The target was a DUF370 domain-containing protein from an unclassified Bacillus.

Target sequence: MYVHVGEDVLVQSNDIIAILDKGSVHDSPIMLEFFQIRNHEIINLSKGEYKSIIITKHQVYLSPLASNTLNKRTKYGSQQISFK

Starting nanobody binder, numbered sequentially along the chain: QVQLVESGGGSVQAGGSLRLSCAASGSTLSTHVIGWFRQAPGKEREGVAALNPARGSTYYADSVKGRFTVSLDNAKNTVYLQMNSLKPEDTALYYCAAGLAPKNLRRFPIGMGYWGQGTQVTVSA

The two are predicted to dock like this:
């Protein structure tokens, strides 16, 4: 039920609302304004370049892992998970 | 895609001044936290200054407070780093970077979404 989202940080897979590529957010003025006015803490897990943005029920994470990598670690956003 | 291009680096004698520029394309800087970072040879990259335009807040490393000023020109989508009273220890490759704004700017942001290629600043004694 836990997913490594970068470094030593674990997030419960059931808490994950969305896993976004950073371009999806940074290319959207509406999304950028939304993050500017939120009271939720943004937790930056990267020491250099972050590649993905993870929205959870409680907090937002900036992860050095690509969205594809995170999707493979979770069933939440995986496009390759087949039912049956 | 956000692209950041630094300019304005060069050589100057101690006590001199330089102004670095960071022009952005692909997104509006006013909706980001913008940071200036530097890395001297053989040292870890360190944060120098940061600006959150939406909140009107800035942050400076202790080593540069009172000497460096960060500012944003919204019309040109360009952030500046004014560096005054330069010292030889300010010699480094200076990077511009942009990322999502934190709730508060009490801590200098370490990771950013987009980075420039850097501009060299050399301060001779």
């Amino acid at each position: 039920m836990y997913v490594h989202v970068g470094e030593d940080v674990l997030v419960q897979s059931n808490d994950i609302i969305a896993i976004l590529d950073k371009g999806s957010v940074h290319d959207s003025p509406i999304m950028l304004e939304f993050f500017q006015i939120r009271n939720h803490e943004i937790i930056n897990l990267s020491k250099g370049e972050y590649k993905s943005i993870i929205i959870t029920k409680h907090q937002v994470y900036l992860s050095p892992l690509a969205s594809n990598t995170l999707n493979k670690r979770t069933k939440y956003g995986s496009q390759q998970i087949s039912f049956k | 895609q956000v692209q950041l291009v630094e300019s304005g680096g060069g050589s100057v004698q101690a006590g001199g001044s330089l102004r670095l520029s960071c022009a952005a394309s692909g997104s509006t800087l006013s909706t980001h936290v913008i940071g200036w970072f530097r890395q001297a040879p053989g040292k870890e990259r360190e944060g120098v200054a940061a600006l959150n335009p939406a909140r009107g807040s800035t942050y400076y490393a202790d080593s540069v407070k009172g000497r460096f000023t960060v500012s944003l020109d919204n019309a040109k989508n360009t952030v500046y780093l004014q560096m005054n009273s330069l010292k030889p220890e300010d010699t480094a490759l200076y990077y511009c970077a942009a990322g999502l704004a934190p709730k508060n700017l009490r801590r200098f942001p370490i990771g950013m979404g987009y980075w420039g290629q850097g501009t060299q600043v050399t301060v001779s004694a």

All structures and binding changes here were predicted by computation, and none was measured.

## Step 1: L100→M/G111→R

In the binder's CDR3, L100 lay against target H26, F35, I53 and L62, its backbone hydrogen-bonded to target Y50. The backbone of binder G111 bonded to target N44. With L100→M/G111→R, affinity was predicted to fall sharply, and the starting design remained the running best. The variant could not be placed reliably. Methionine may have fitted the largely hydrophobic patch less well, or arginine may have crowded a close backbone approach.

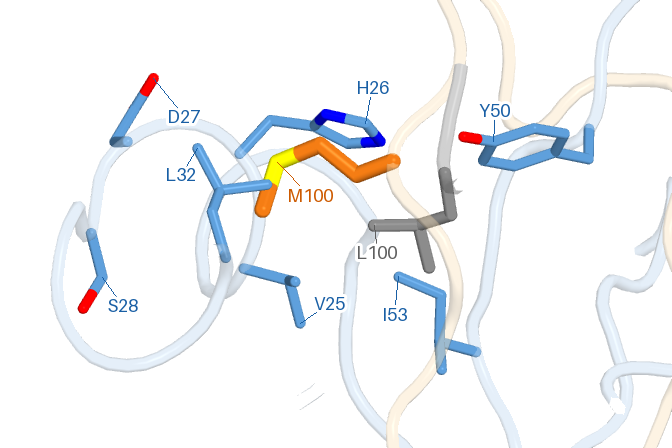
L100→M laid onto the earlier pose near target H26, Y50 and I53, with the old side chain gray, the new one orange and target residues blue. In every panel, a dashed line is a polar contact in that particular model; the discussion ignores those that don't recur across predictions.

## Step 2: S27→Y/K103→R

Binder S27, in CDR1, hydrogen-bonded to the backbone of target H26, while binder K103, in CDR3, rested on target N39. Predicted affinity for S27→Y/K103→R was lower than for the running best. No dependable pose emerged. Arginine preserves lysine's charge, making the bulky tyrosine a plausible but unproven cause.

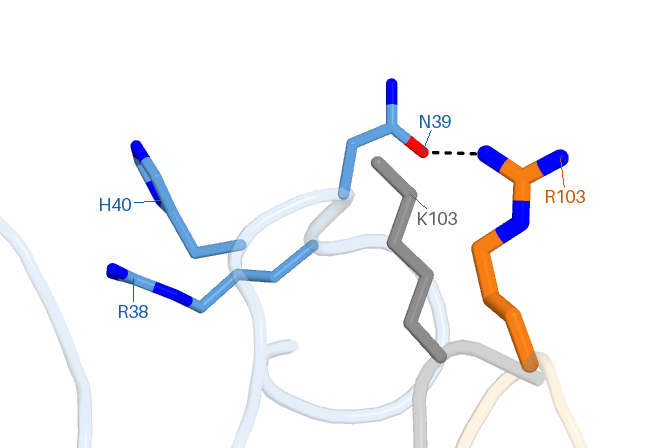
K103→R beside target R38, N39 and H40.

## Step 3: S27→Y/G99→N

The same serine substitution was paired with one at CDR3 G99, which grazed target H26 and Y50. The S27→Y/G99→N variant was modelled as engaging the target far less strongly than the running best did. Its placement was uncertain. Both substitutions added bulk near target H26, where room may have been scarce.

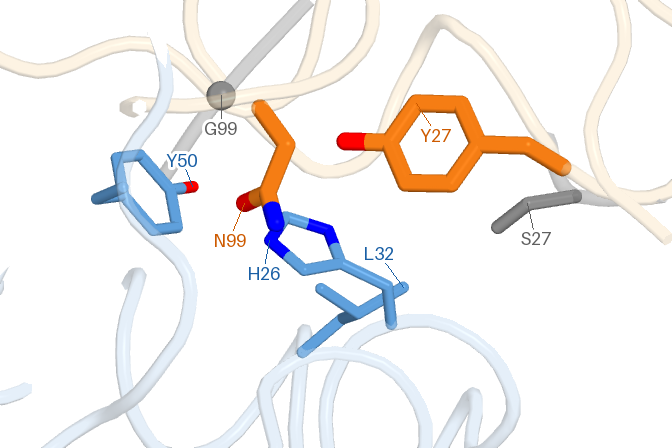
S27→Y/G99→N laid onto the earlier pose near target H26, L32 and Y50.

## Step 4: K103→N/G113→T

Binder K103 touched target N39, and the backbone of CDR3 G113 hydrogen-bonded to target K22. When K103→N/G113→T was introduced, predicted binding weakened greatly. No trustworthy structure resulted. Glycine allows close approaches and backbone angles that other residues resist, so threonine may have disturbed the loop, though shortening the lysine could also have mattered.

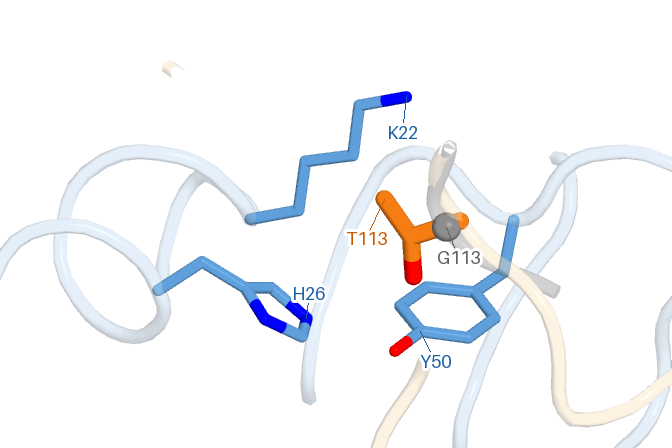
G113→T laid onto the earlier pose near target K22, H26 and Y50.

## Step 5: S27→T/I110→E/G113→Y

Binder S27 and G113 bonded to target H26 and K22, respectively, and CDR3 I110 leaned on target K47. The complex bearing S27→T/I110→E/G113→Y was predicted to be much looser than with the running best. Its geometry was unresolved. Glutamate might in principle pair with target K47, but any benefit was apparently outweighed, perhaps by the ring replacing glycine.

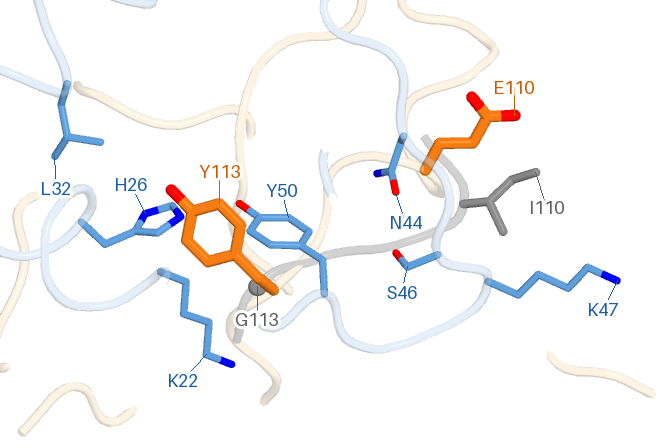
I110→E/G113→Y laid onto the earlier pose near target K22, H26, K47 and Y50.

## Step 6: H32→V/P102→A

Binder H32, in CDR1, hydrogen-bonded to target H26 and lay against target L32. CDR3 P102 had no lasting contact. The predicted effect of H32→V/P102→A was to strengthen binding greatly, and this variant became the running best.

Binder V32 only brushed those target residues, but A102 now met target I42. Binder A101 settled against target N39, R55 hydrogen-bonded to that asparagine, and K103 paired backbones with target I42. Bonds from binder Q1, S27 and R55 to target D27, H26 and Q36, respectively, disappeared. Proline lacks a backbone NH and restricts the chain, so removing it may have let CDR3 align with the target's strand. Valine may also have helped the binder reseat.

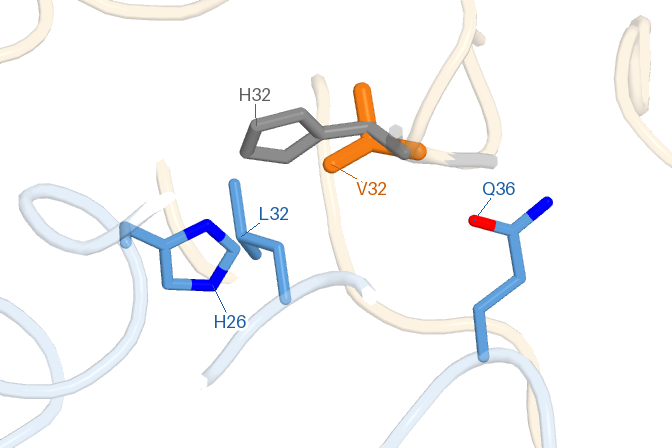
H32→V beside target H26, L32 and Q36.

## Step 7: K103→R/P109→S

Binder K103 now paired backbones with target N39 and I42 and touched target H40, while CDR3 P109 made no steady contact. With K103→R/P109→S, affinity was expected to fall steeply, so the step 6 design stayed.

Binder R103 paired with target I42 and N44 instead, and S109 bonded to target N44. However, binder L100 lost its contacts with target H26 and Y50, and R55 lost its bond to target N39. Removing this proline may have let the loop shift, gaining a polar contact at the expense of its anchor.

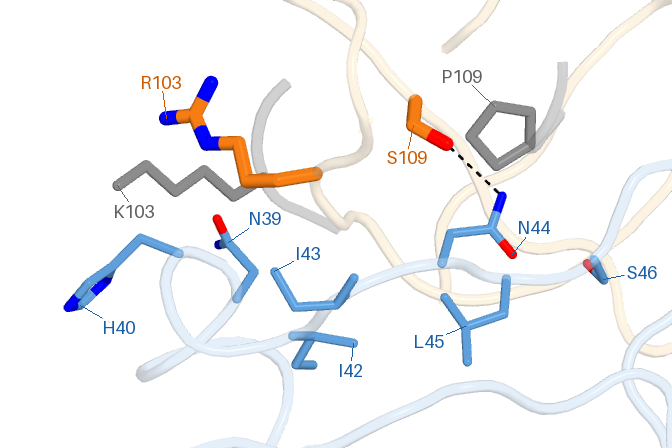
K103→R/P109→S near target N39, H40, I42 and N44.

## Step 8: L105→H/G113→W

CDR3 L105 had no persistent target contact, whereas the backbone of binder G113 held target K22. Modelled affinity for L105→H/G113→W was far below that of the running best. No credible pose was found. Tryptophan probably demanded too much space, consistent with the earlier replacements of G113, although histidine's contribution was unknown.

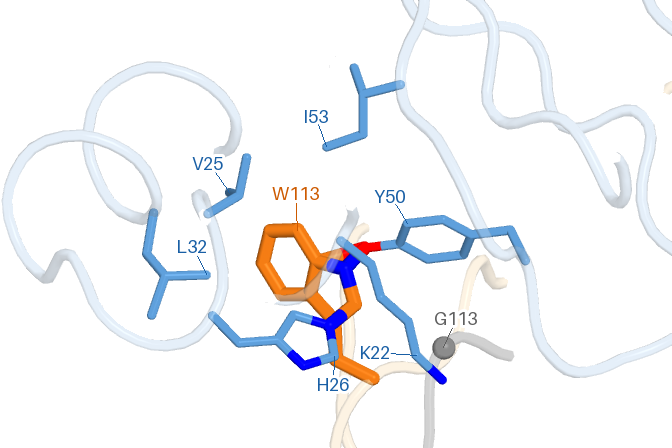
G113→W near target K22, V25, H26 and Y50.

## Step 9: T31→M/A101→P

In the running best, CDR1 T31 only skimmed target L32 and Q36, and CDR3 A101 rested on target N39. The T31→M/A101→P variant was predicted to engage the target more strongly, and became the running best.

Binder M31 lay against target P29 and L32, its backbone bonded to target Q36. Binder P101 touched target Q36 as well as N39, and L100 also reached target V25. Methionine's long nonpolar chain likely covered more of the helix surface, while proline may have steadied the loop beside L100. Neither was tested alone.

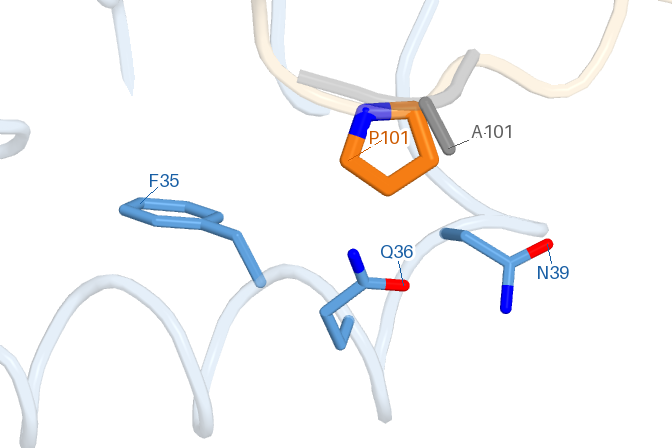
A101→P beside target F35, Q36 and N39.

## Step 10: P101→A/A102→P

Binder P101 contacted target Q36 and N39, and A102 contacted target I42. When P101→A/A102→P restored the starting residues, predicted binding weakened, and the step 9 design was retained.

Binder A101 only grazed target N39 and I42, while P102 met target I42 and N44. Binder S27 regained its bond to target H26, but N52 and A54 lost target Q36, and K103 lost target I43. Proline thus seemed better placed at 101, where it may have helped keep CDR2 against the helix.

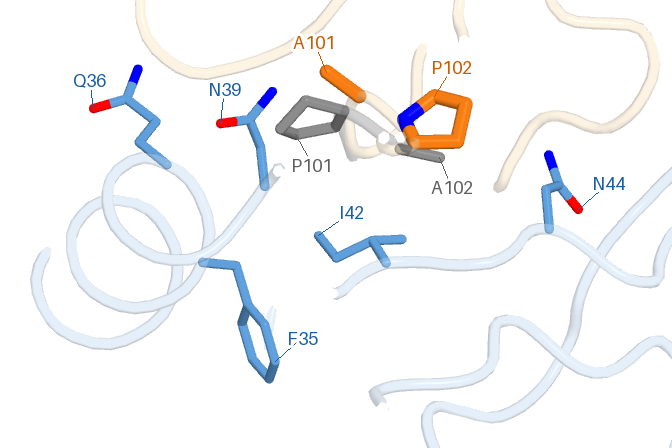
P101→A/A102→P near target Q36, N39, I42 and N44.

## Step 11: G99→R/G111→Y

Binder G99 lightly touched target H26 and Y50, and the G111 backbone bonded to target N44. The complex bearing G99→R/G111→Y was computed to be far looser than with the running best. The binder adopted a different pose, with R99 lying against target F34 and bonding to its backbone, and Y111 making no steady contact. The large side chains probably could not fit the original arrangement.

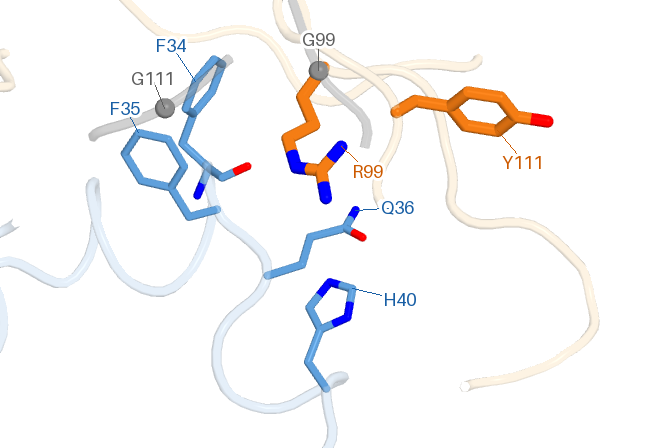
G99→R/G111→Y near target F34, F35, Q36 and H40, with the old binder laid onto the new pose.

## Step 12: N52→I/K103→Y

CDR2 N52 hydrogen-bonded to target Q36. Binder K103 lay against target H40 and I43 and paired backbones with I42. The modelled effect of N52→I/K103→Y was to weaken binding relative to the running best.

Binder I52 lost contact. Y103 paired backbones with target N39 and I42 and still touched H40, but no longer I43. Isoleucine cannot replace an amide's hydrogen bond, which may explain part of the decline.

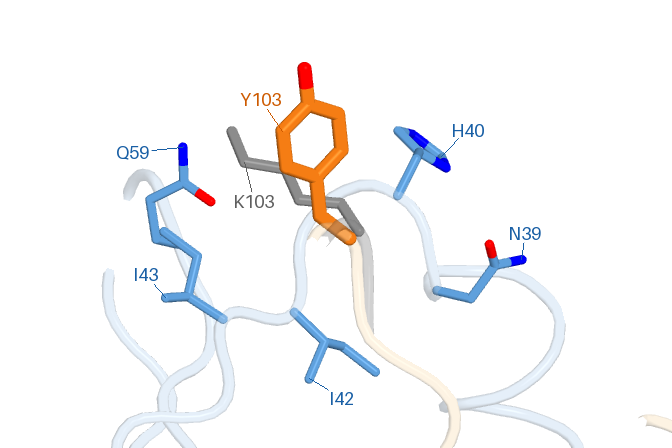
K103→Y near target N39, H40, I42 and I43.

## Step 13: P109→S/G113→Y

Binder P109 had no stable target contact, and G113 bonded through its backbone to target K22. With P109→S/G113→Y, affinity was predicted to drop far below the running best. The binder's position was left uncertain. Each substitution had appeared in an earlier unfavorable combination, and added flexibility, crowding or both could have been responsible.

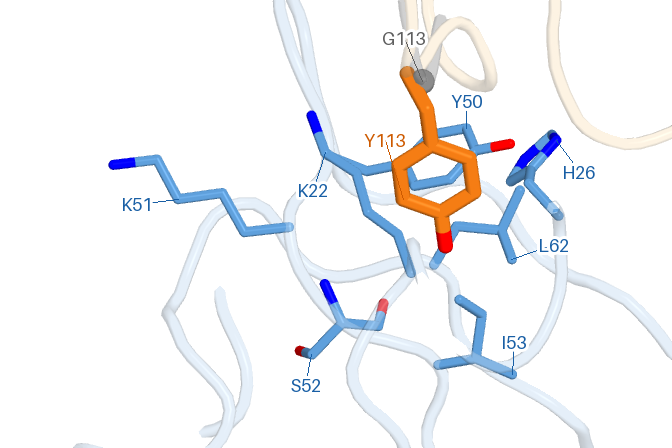
G113→Y laid onto the earlier pose near target K22, H26 and Y50.

## Step 14: S27→A/P101→V/I110→V

Binder S27 now only brushed target H26, P101 rested on target Q36 and N39, and I110 grazed target S46 and K47. Computed affinity for S27→A/P101→V/I110→V was lower than for the running best.

Binder A27 lost contact, V110 behaved much like isoleucine, and V101 kept only target N39. Binder N52 also lost its bond to target Q36. As in step 10, replacing P101 coincided with losing that bond, suggesting that the ring helped organize this region.

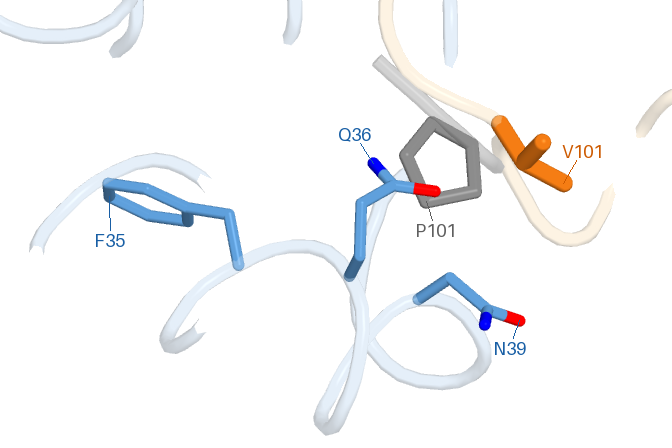
P101→V beside target F35, Q36 and N39.

## Step 15: G26→A/G99→Q/K103→Y

CDR1 G26 skimmed target H26 and D27, binder G99 skimmed target H26 and Y50, and binder K103 contacted target H40, I42 and I43. The G26→A/G99→Q/K103→Y variant was expected to engage the target far less strongly than the running best did. It had no reliable pose. Y103 had allowed one in step 12, so suspicion fell on the glycine replacements.

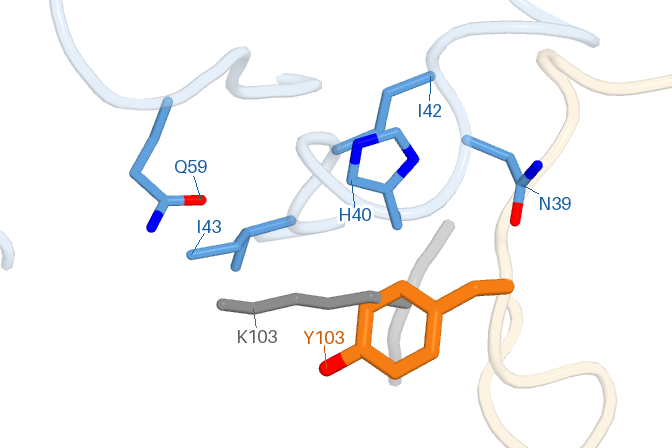
K103→Y laid onto the earlier pose near target H40, I42 and I43.

## Step 16: I34→V/S57→T/K103→R

Neither CDR1 I34 nor CDR2 S57 touched the target steadily, while binder K103 lay against target H40 and I43 and paired backbones with I42. When I34→V/S57→T/K103→R was introduced, predicted binding improved, giving a new running best.

Binder V34 and T57 still made no steady contact. R103 kept lysine's contacts and added a hydrogen bond to target Q59, plausibly through its longer, multiply donating side chain. Arginine had accompanied declines in steps 2 and 7, so any benefit probably depended on context, and the other substitutions may have helped indirectly.

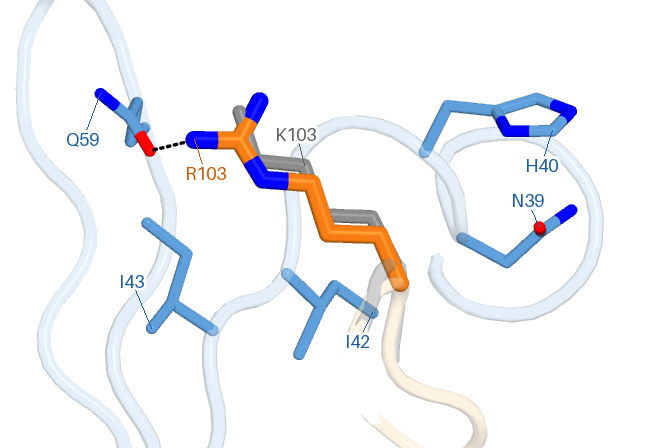
K103→R near target H40, I42, I43 and Q59.

## Step 17: G99→V/R103→N/G111→T

Binder G99 grazed target H26 and Y50, R103 contacted target H40, I42, I43 and Q59, and the G111 backbone bonded to target N44 and S46. The complex bearing G99→V/R103→N/G111→T was predicted to be much looser than with the running best. No convincing pose was obtained. Branched residues may have obstructed the glycine sites, and asparagine was probably too short to reach target Q59.

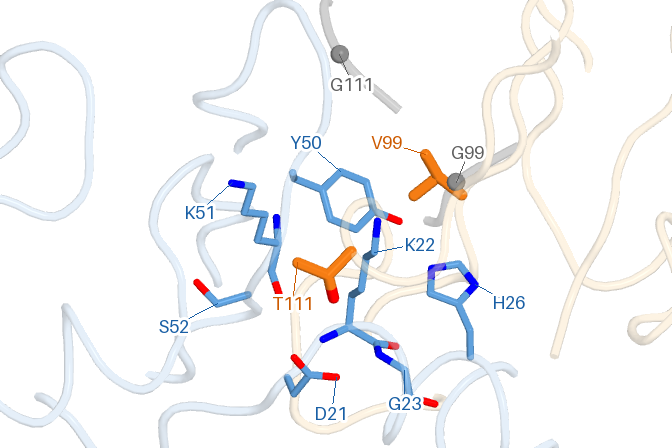
G99→V/G111→T laid onto the earlier pose near target K22, H26 and Y50.

## What the predictions favored

The best design overall came from step 16 and carried T31→M/H32→V/I34→V/S57→T/A101→P/P102→A/K103→R. Its interface was confidently modelled, and its predicted binding was far stronger than the starting design's.

Final sequence: QVQLVESGGGSVQAGGSLRLSCAASGSTLSMVVVGWFRQAPGKEREGVAALNPARGTTYYADSVKGRFTVSLDNAKNTVYLQMNSLKPEDTALYYCAAGLPARNLRRFPIGMGYWGQGTQVTVSA

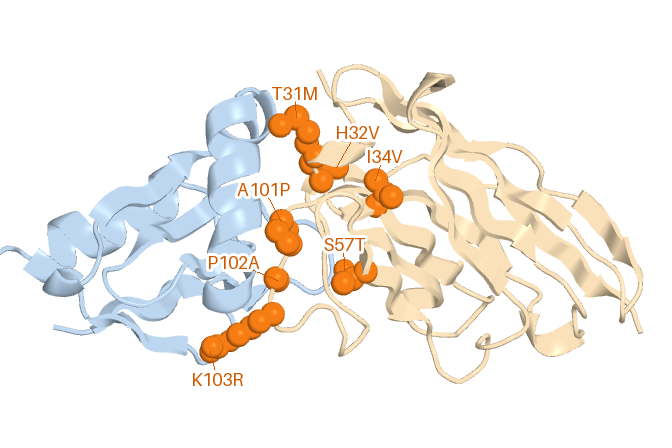
The whole final complex, with the target pale blue, the binder pale orange and the side chains that differ from the start as orange spheres.

The predictions favored a hydrophobic anchor, binder L100, against target V25, H26, F35, I53 and L62. Along the neighboring helix, they favored nonpolar M31 and V32 over target L32, and a hydrogen-bonding N52 facing target Q36. Proline at binder 101 followed by small A102 suited target Q36, N39 and I42, while long, polar R103 reached target Q59.

Much of the remaining interface relied on backbone hydrogen bonds: binder R103 with target I42, G111 with N44 and S46, M112 with G48 and Y50, and G113 with K22. Binder N104 bonded to target N44, and aromatic Y114 and W115 covered target K22, H26 and G48.

Above all, the predictions favored keeping binder G99, G111 and G113, since every variant that added a side chain there fared far worse. They also argued against replacing N52, P101 or P109. Because substitutions always came in groups, these preferences remained inferences about a target that seemed to want nonpolar cover on its helix and an unobstructed CDR3 backbone along its strand and loop.